# Designing a minibinder against bacterial methylenetetrahydrofolate reductase

The surface covered here, on a bacterial methylenetetrahydrofolate reductase, consists of an exposed strand edge and the helix beside it. A 92-residue minibinder pairs its first strand with that edge and rests its first helix against the target's helix.

Target sequence: MGNALSGTPTLFPGAVTNPGAADLDAEIDNLQRKAAAGACFFQTQAVYDAEAFAAFLEKARLEQPMLAGIIPIKSVKMANYMNERIPGVEIPDALIARIADAGDDPKRVAQISIDIAAETVRKLKPIARGVHLMAIGWEKHIPEILARAGV

Starting binder: GRTPRERVYAFIDAWEALRPGSPFARAVREAADRAFRGFNAEEVSISVLLRPDSLSVVEIIFVDAEGRRGVIYVYLDPDDPDSIAGPSPSLN

This is the structural model for those sequences.
Amino acid sequence: MGNALSGTPTLFPGAVTNPGAADLDAEIDNLQRKAAAGACFFQTQAVYDAEAFAAFLEKARLEQPMLAGIIPIKSVKMANYMNERIPGVEIPDALIARIADAGDDPKRVAQISIDIAAETVRKLKPIARGVHLMAIGWEKHIPEILARAGV
Amino acid sequence: GRTPRERVYAFIDAWEALRPGSPFARAVREAADRAFRGFNAEEVSISVLLRPDSLSVVEIIFVDAEGRRGVIYVYLDPDDPDSIAGPSPSLN
Repeated sequence: MGNALSGTPTLFPGAVTNPGAADLDAEIDNLQRKAAAGACFFQTQAVYDAEAFAAFLEKARLEQPMLAGIIPIKSVKMANYMNERIPGVEIPDALIARIADAGDDPKRVAQISIDIAAETVRKLKPIARGVHLMAIGWEKHIPEILARAGV
Repeated sequence: GRTPRERVYAFIDAWEALRPGSPFARAVREAADRAFRGFNAEEVSISVLLRPDSLSVVEIIFVDAEGRRGVIYVYLDPDDPDSIAGPSPSLN
């Protein structure tokens, strides 16, 4: 049997939401406006705190599916940049410290970051309608992240 | 991997290394071979959608210099991650 791959399904318009926004009431109002405008599903900004995400979902009470986004943390420098510059991203200090403990060895950093990503997938899968794991330059590590997450 | 081609094949090779002989890795490689023959990608993104109530899917998006997009979806069976199930995408 041929192993052809299907194309992108057309047009469930999706929208992005930010469960880490400083003003959650405003963010929830914003996503409700997007739902009223026709958004059929939502993707989140990268999520690292499953309890905070669960609380956001309870408060938002959306009917539309929400896909929790995950971006692997590739370095302390990346984590600090994201916390500083990307609104709504809150990478816990404990996760940054774990990566920092690897020191300068890129292989140790990668192994710890793979573990963190797999842990995040495992924690978010039962909470969200889905998880969206984005490689963003770490394509070669995605299979290991999935394996450690039980996929 | 630095180029779109290198990044896609690094993903496939890593999957195959973990699951030698994987039908999934073979399917993705065949689709990627076709995509790169017919599409001059400037960028690629690889994402995995894990869905508890439906088939999970690997999504590979290719973008050319004009911003046109091609997409590969390869579906995962949650009970057998090496099996191929679901509809087959095409790059057009």

At the outset, binder I46, V48 and L50 form backbone hydrogen bonds with target A135, L133 and V131. Binder F11, A14, W15 and L18 cover the target from E139 to L146, and R7 forms a salt bridge with E139.

All structures and outcomes here come from computer prediction, with no laboratory measurement behind them. Each variant is compared with the working design, the best so far. Replacements are always in the binder.

1. A14D+L49K+L50F+V71I is predicted to impair binding severely. No reliable pose emerges. Binder A14, in the first helix, lay against target K140 and P143, while L49 and L50, in the first strand, met target H132 and the L146/V151 patch; V71 had no stable contact. Putting charges at two nonpolar contacts may be costly, but no single replacement can be blamed.

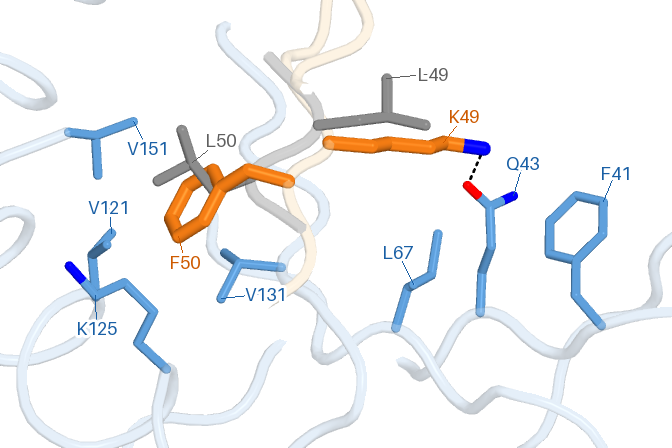
L50F and L49K near target L67, V131 and V151, with old side chains in gray, new ones in orange and target residues in blue. The close-ups each come from a single predicted structure, whose polar contacts are dashed; the discussion ignores those that don't recur across predictions.

2. R7H+F11I is predicted to weaken binding sharply. The complex cannot be modelled with confidence. In the first helix, R7 supplied the salt bridge and F11 covered target E139, I142 and P143. Histidine is shorter than arginine and mostly neutral, and isoleucine lacks the broad ring, so both contacts could suffer.

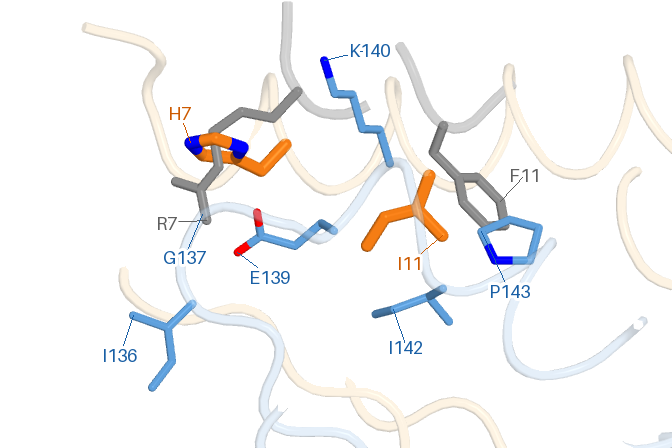
F11I and R7H beside target E139, I142 and P143.

3. With A10L+P52N, binding is predicted to weaken greatly. Helix position 10 only grazes target K140, before and after. In the loop following the first strand, P52 rested on target R129, which asparagine hardly reaches. The binder shifts and I46 loses its backbone hydrogen bond to target A135, suggesting looser strand pairing.

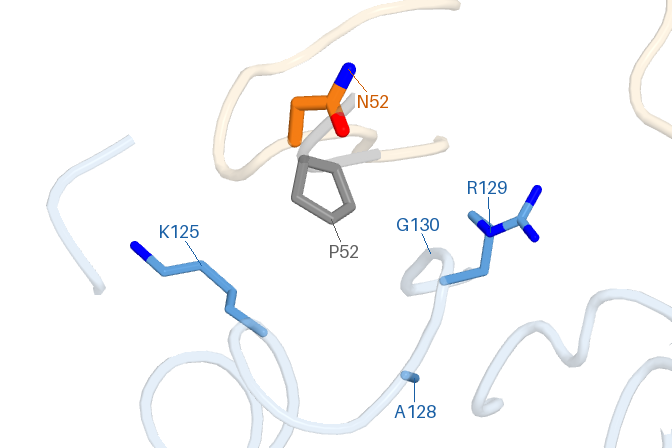
P52N beside target K125, A128 and R129.

4. A14L+R19G+S47G+L50Y is predicted to impair binding heavily. There is no dependable pose to inspect. Binder S47, in the first strand, had hydrogen-bonded to target H132 and touched M134, while loop residue R19 merely brushed target V151. Glycine removes both side chains and may loosen the strand, and the interface must also accommodate larger residues at 14 and 50.

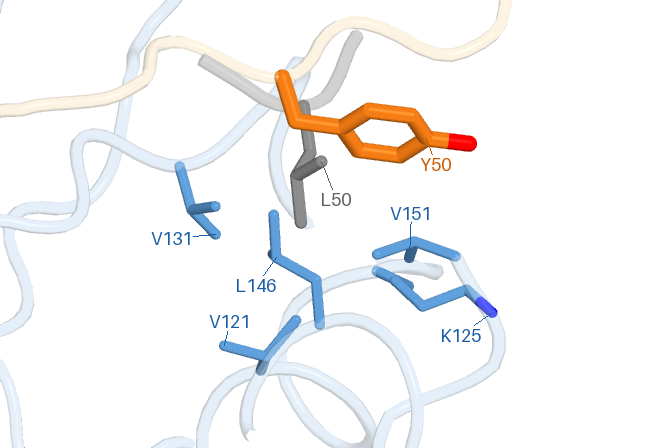
L50Y near target V131, L146 and V151.

5. A14L+A31M+S47D+L76A is also predicted to weaken binding greatly. The binder's placement is again uncertain. Aspartate puts a charge where serine met target H132 and M134, and leucine adds bulk opposite target K140 and P143. Binder A31 and L76, in the second helix and third strand, had no lasting target contacts, though replacing them could affect the fold.

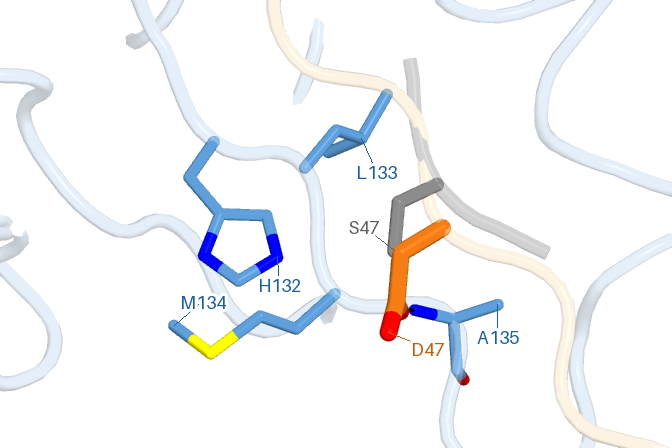
S47D beside target H132, L133 and M134.

6. L18G+E30D+A31K+I72L is predicted to leave binding about the same. Glycine gives up L18's contacts with target P143 and E144, and the other positions stay off the interface. The pose moves, bringing binder L49 onto target L67. A large side chain at this end of the first helix seems dispensable, but the starting binder remains the working design.

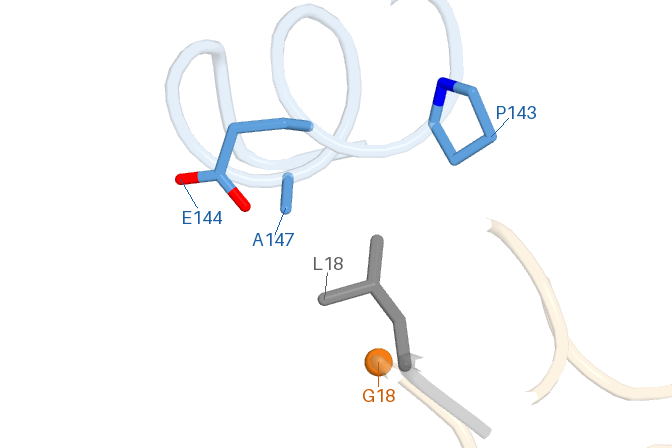
L18G near target P143, E144 and A147.

7. L18V+P52F is predicted to improve binding. Valine keeps the contact with target P143 and drops E144. Where proline met only target R129, phenylalanine settles among V121, L124, K125, A128, R129, G130 and V131. It also forms a backbone hydrogen bond to R129, which proline, lacking an amide hydrogen, could not donate. Binder S47 and L50 lose some packing as the pose adjusts. F52 is the likelier source of the gain, although it is not tested alone. Both replacements enter the working design.

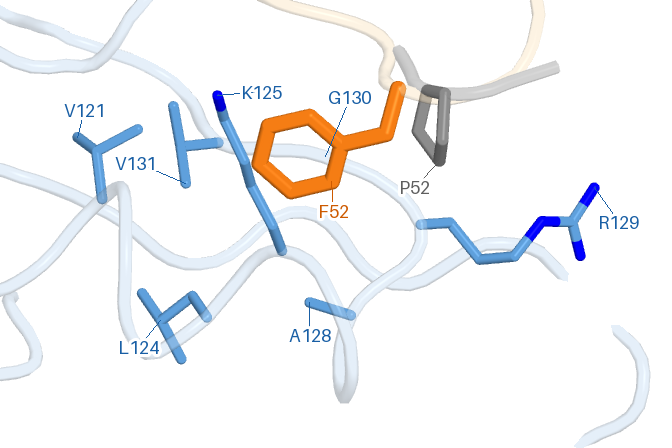
P52F among target V121, L124, K125, A128, R129 and V131.

8. R7L+R19E+L50A+D53E is predicted to impair binding badly. Leucine cannot keep the salt bridge to target E139, and E19 loses the hydrogen bond that R19 now makes to target V151's backbone. A50 preserves strand pairing but trades packing on target V131 and V151 for L146. Loop position 53 loses a faint touch on target R129. The missing arginine interactions and smaller strand side chain may all contribute.

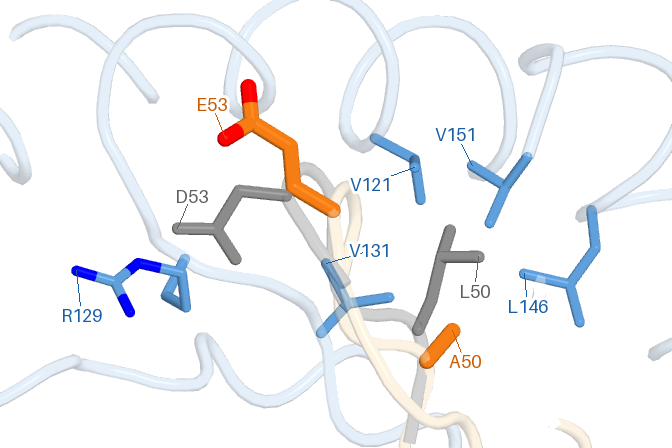
L50A and D53E near target R129, V131, L146 and V151.

9. For L49F+R51F, the prediction is essentially unchanged binding. Both sit in the first strand. F49 keeps leucine's contacts with target L67 and H132 and adds F41, while F51 lies against target F12, P65 and L67, where arginine made only glancing contacts. Rings suit this largely nonpolar surface, yet the extra contacts bring no clear gain, and the pair is set aside.

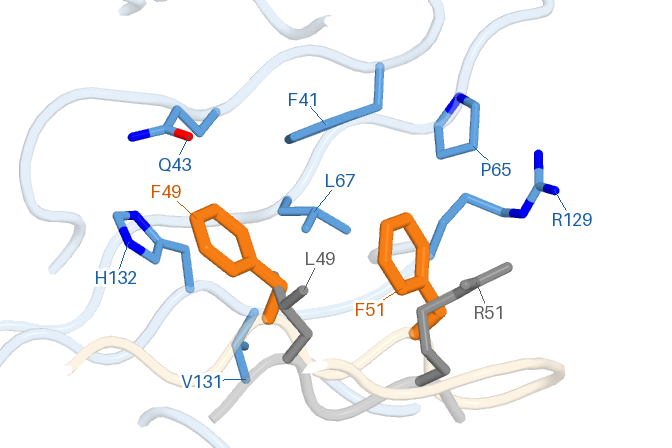
L49F and R51F near target F41, P65, L67 and H132.

10. I46Q+S47G is predicted to weaken binding drastically. No trustworthy pose remains. Binder I46 lay against target E139, and S47 hydrogen-bonded to H132. Exchanging a branched, strand-favoring residue for glutamine and placing flexible glycine next to it plausibly unsettles the start of the pairing strand.

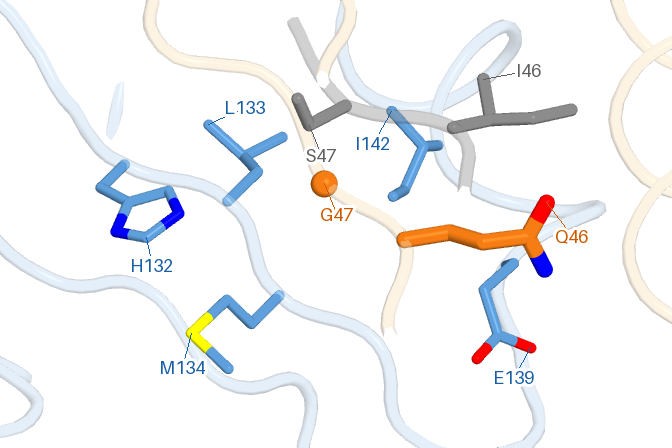
I46Q and S47G near target H132, M134 and E139.

11. I46P+V48I+L50Y+R51Q is predicted to impair binding greatly. Yet P46 still meets target E139, I48 and Y50 keep their backbone hydrogen bonds, Y50 reaches target L146 and V151, and Q51 rests on R129. The contacts do not explain the loss; proline's poor fit in a strand is one possibility.

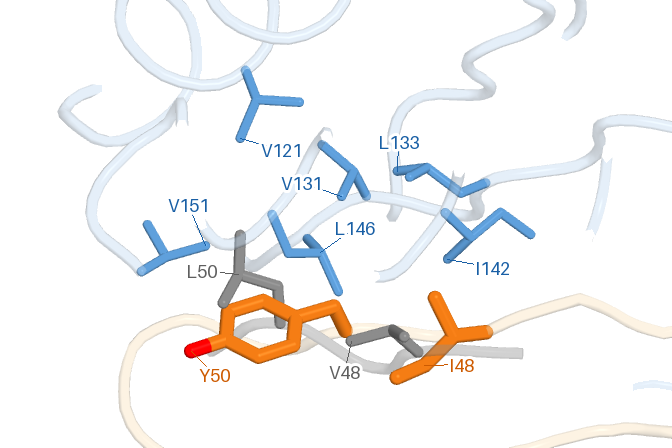
L50Y and V48I near target V131, L133, L146 and V151.

12. A14L+L49I is predicted to weaken binding by a wide margin. The pose shifts, with L14 keeping target K140 but losing P143, and I49 keeping H132 but losing L67. Leucine may be too bulky between the helices, and isoleucine's earlier branching may limit its reach across the target's sheet.

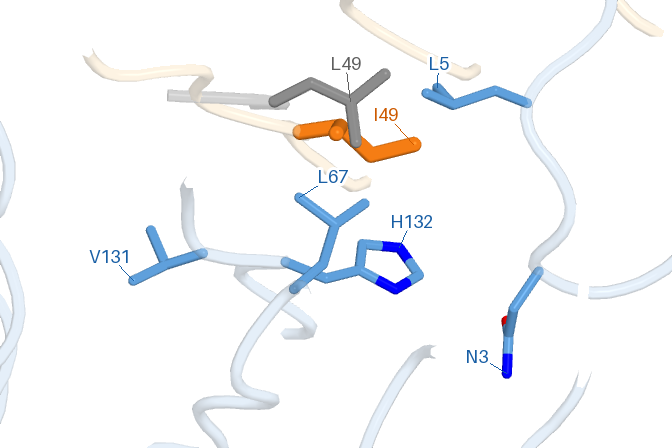
L49I near target L67, V131 and H132.

13. I46V+L49F+R51F+S56M is predicted to strengthen binding. V46 keeps target E139 and adds I142. The rings spread over the surface seen in variant 9, with F51 now reaching target F41 too. In the second strand, where serine had no stable contact, M56 extends to target L146 and V151, while binder L50 lets go of V151. Since the rings alone made little difference, the gain probably needs V46, M56 or both, perhaps acting with them. All four replacements join the working design.

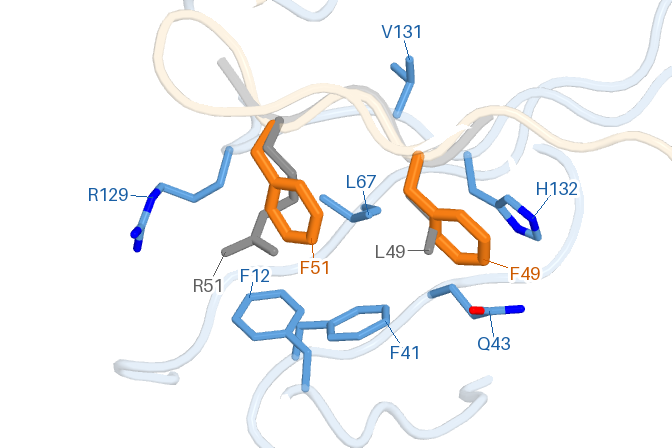
L49F and R51F near target F12, F41, L67 and H132, with the old binder laid onto the new pose.

14. R7Q+A10F+V48P+N92I is predicted to impair binding severely. The model finds no convincing pose. Proline cannot donate the backbone hydrogen bond that pairing with target L133 calls for, and glutamine cannot form a salt bridge with E139. Both are plausible causes, alongside added bulk at 10, near target K140, and a change to the terminal residue that touched target P9.

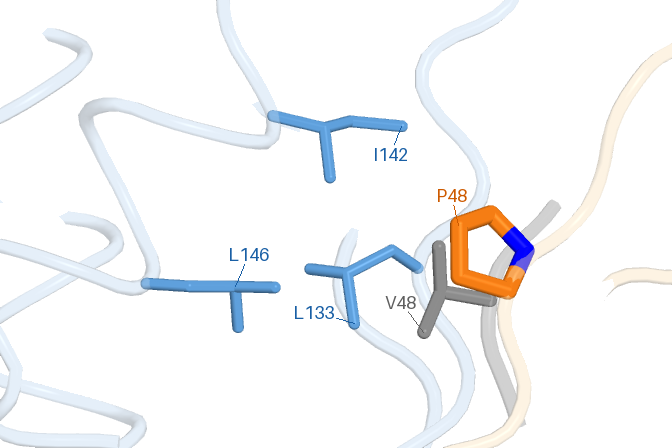
V48P beside target L133, I142 and L146.

15. R19V+L50F+F52Y+L55K is predicted to have little effect on binding. Y52 retains phenylalanine's contacts and adds a hydrogen bond to target V121's backbone, and F50 reaches target L146 and V151. However, V19 loses arginine's hydrogen bond, and binder V46, V48 and F51 each shed some packing; K55 stays off the interface. Gains and losses may cancel, and the working design stands.

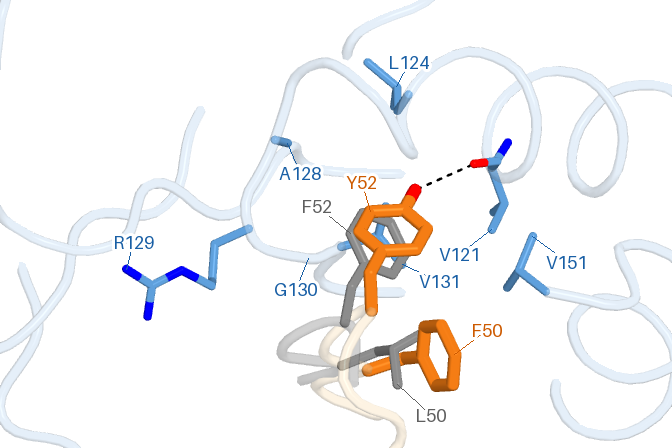
F52Y and L50F near target V121, L124, V131 and V151.

16. S47L+F49P+F52D+P87L is predicted to weaken binding sharply. D52 gains a salt bridge to target R129 but abandons the rest of the ring's pocket. L47 loses target H132, P49 only skims the sheet, and loop residue L87 loses a faint contact with target S6. The new charge pair apparently cannot offset so much lost packing and a proline in the strand.

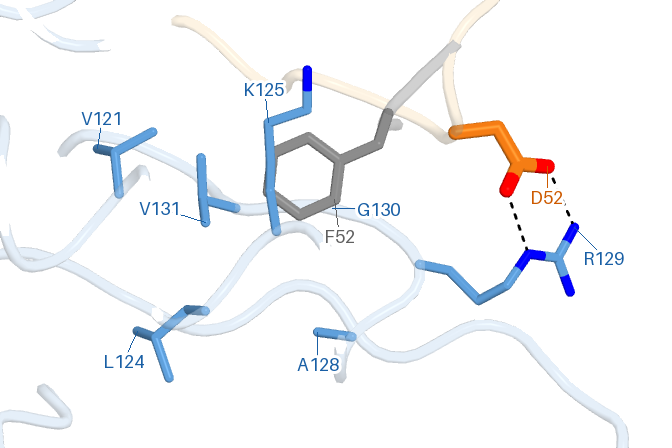
F52D near target V121, L124, K125 and R129.

17. R7H+A14M+S47I+F49M is predicted to impair binding. H7 exchanges the salt bridge with target E139 for a hydrogen bond to G137's backbone, while M14 keeps alanine's partners. I47 moves from target H132 to M134, and M49 holds F41 and L67 but also leaves H132. Losing the salt bridge and the cover over H132 could explain the decline.

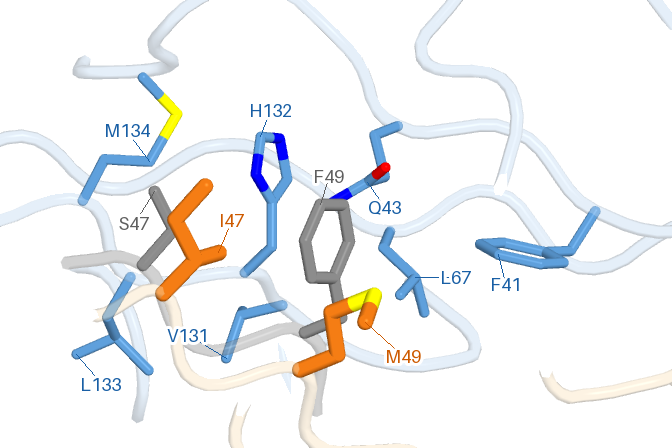
F49M and S47I near target F41, L67, H132 and M134.

The best design overall is variant 13, carrying L18V+I46V+L49F+R51F+P52F+S56M. Its interface is modelled with confidence, and it is predicted to bind far better than the starting binder.

Final binder: GRTPRERVYAFIDAWEAVRPGSPFARAVREAADRAFRGFNAEEVSVSVFLFFDSLMVVEIIFVDAEGRRGVIYVYLDPDDPDSIAGPSPSLN

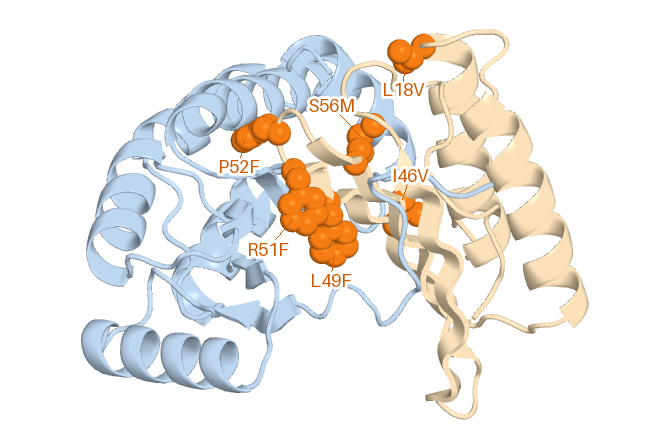
The final complex, with the target in pale blue, the binder in pale orange and side chains that differ from the start as orange spheres.

For this target, the predictions favor a binder strand paired with V131 and L133 through binder positions 50 and 48, followed by an aromatic residue at 52 in the pocket around target V121, L124 and K125. Phenylalanine fits there, and tyrosine appears tolerated. They also favor valine at 46 and methionine at 56, covering target I142, L146 and V151, in combination with rings at 49 and 51 over target F41 and L67.

On the binder's helix, the preferred models keep R7 paired with target E139, F11 and W15 against P143, and a small alanine at 14; position 18 seems permissive. Every variant that replaces R7, A14 or S47 is predicted to bind more weakly, though always alongside other changes. With the same caveat, the predictions argue against proline or glycine in the pairing strand and a small polar or charged residue at 52.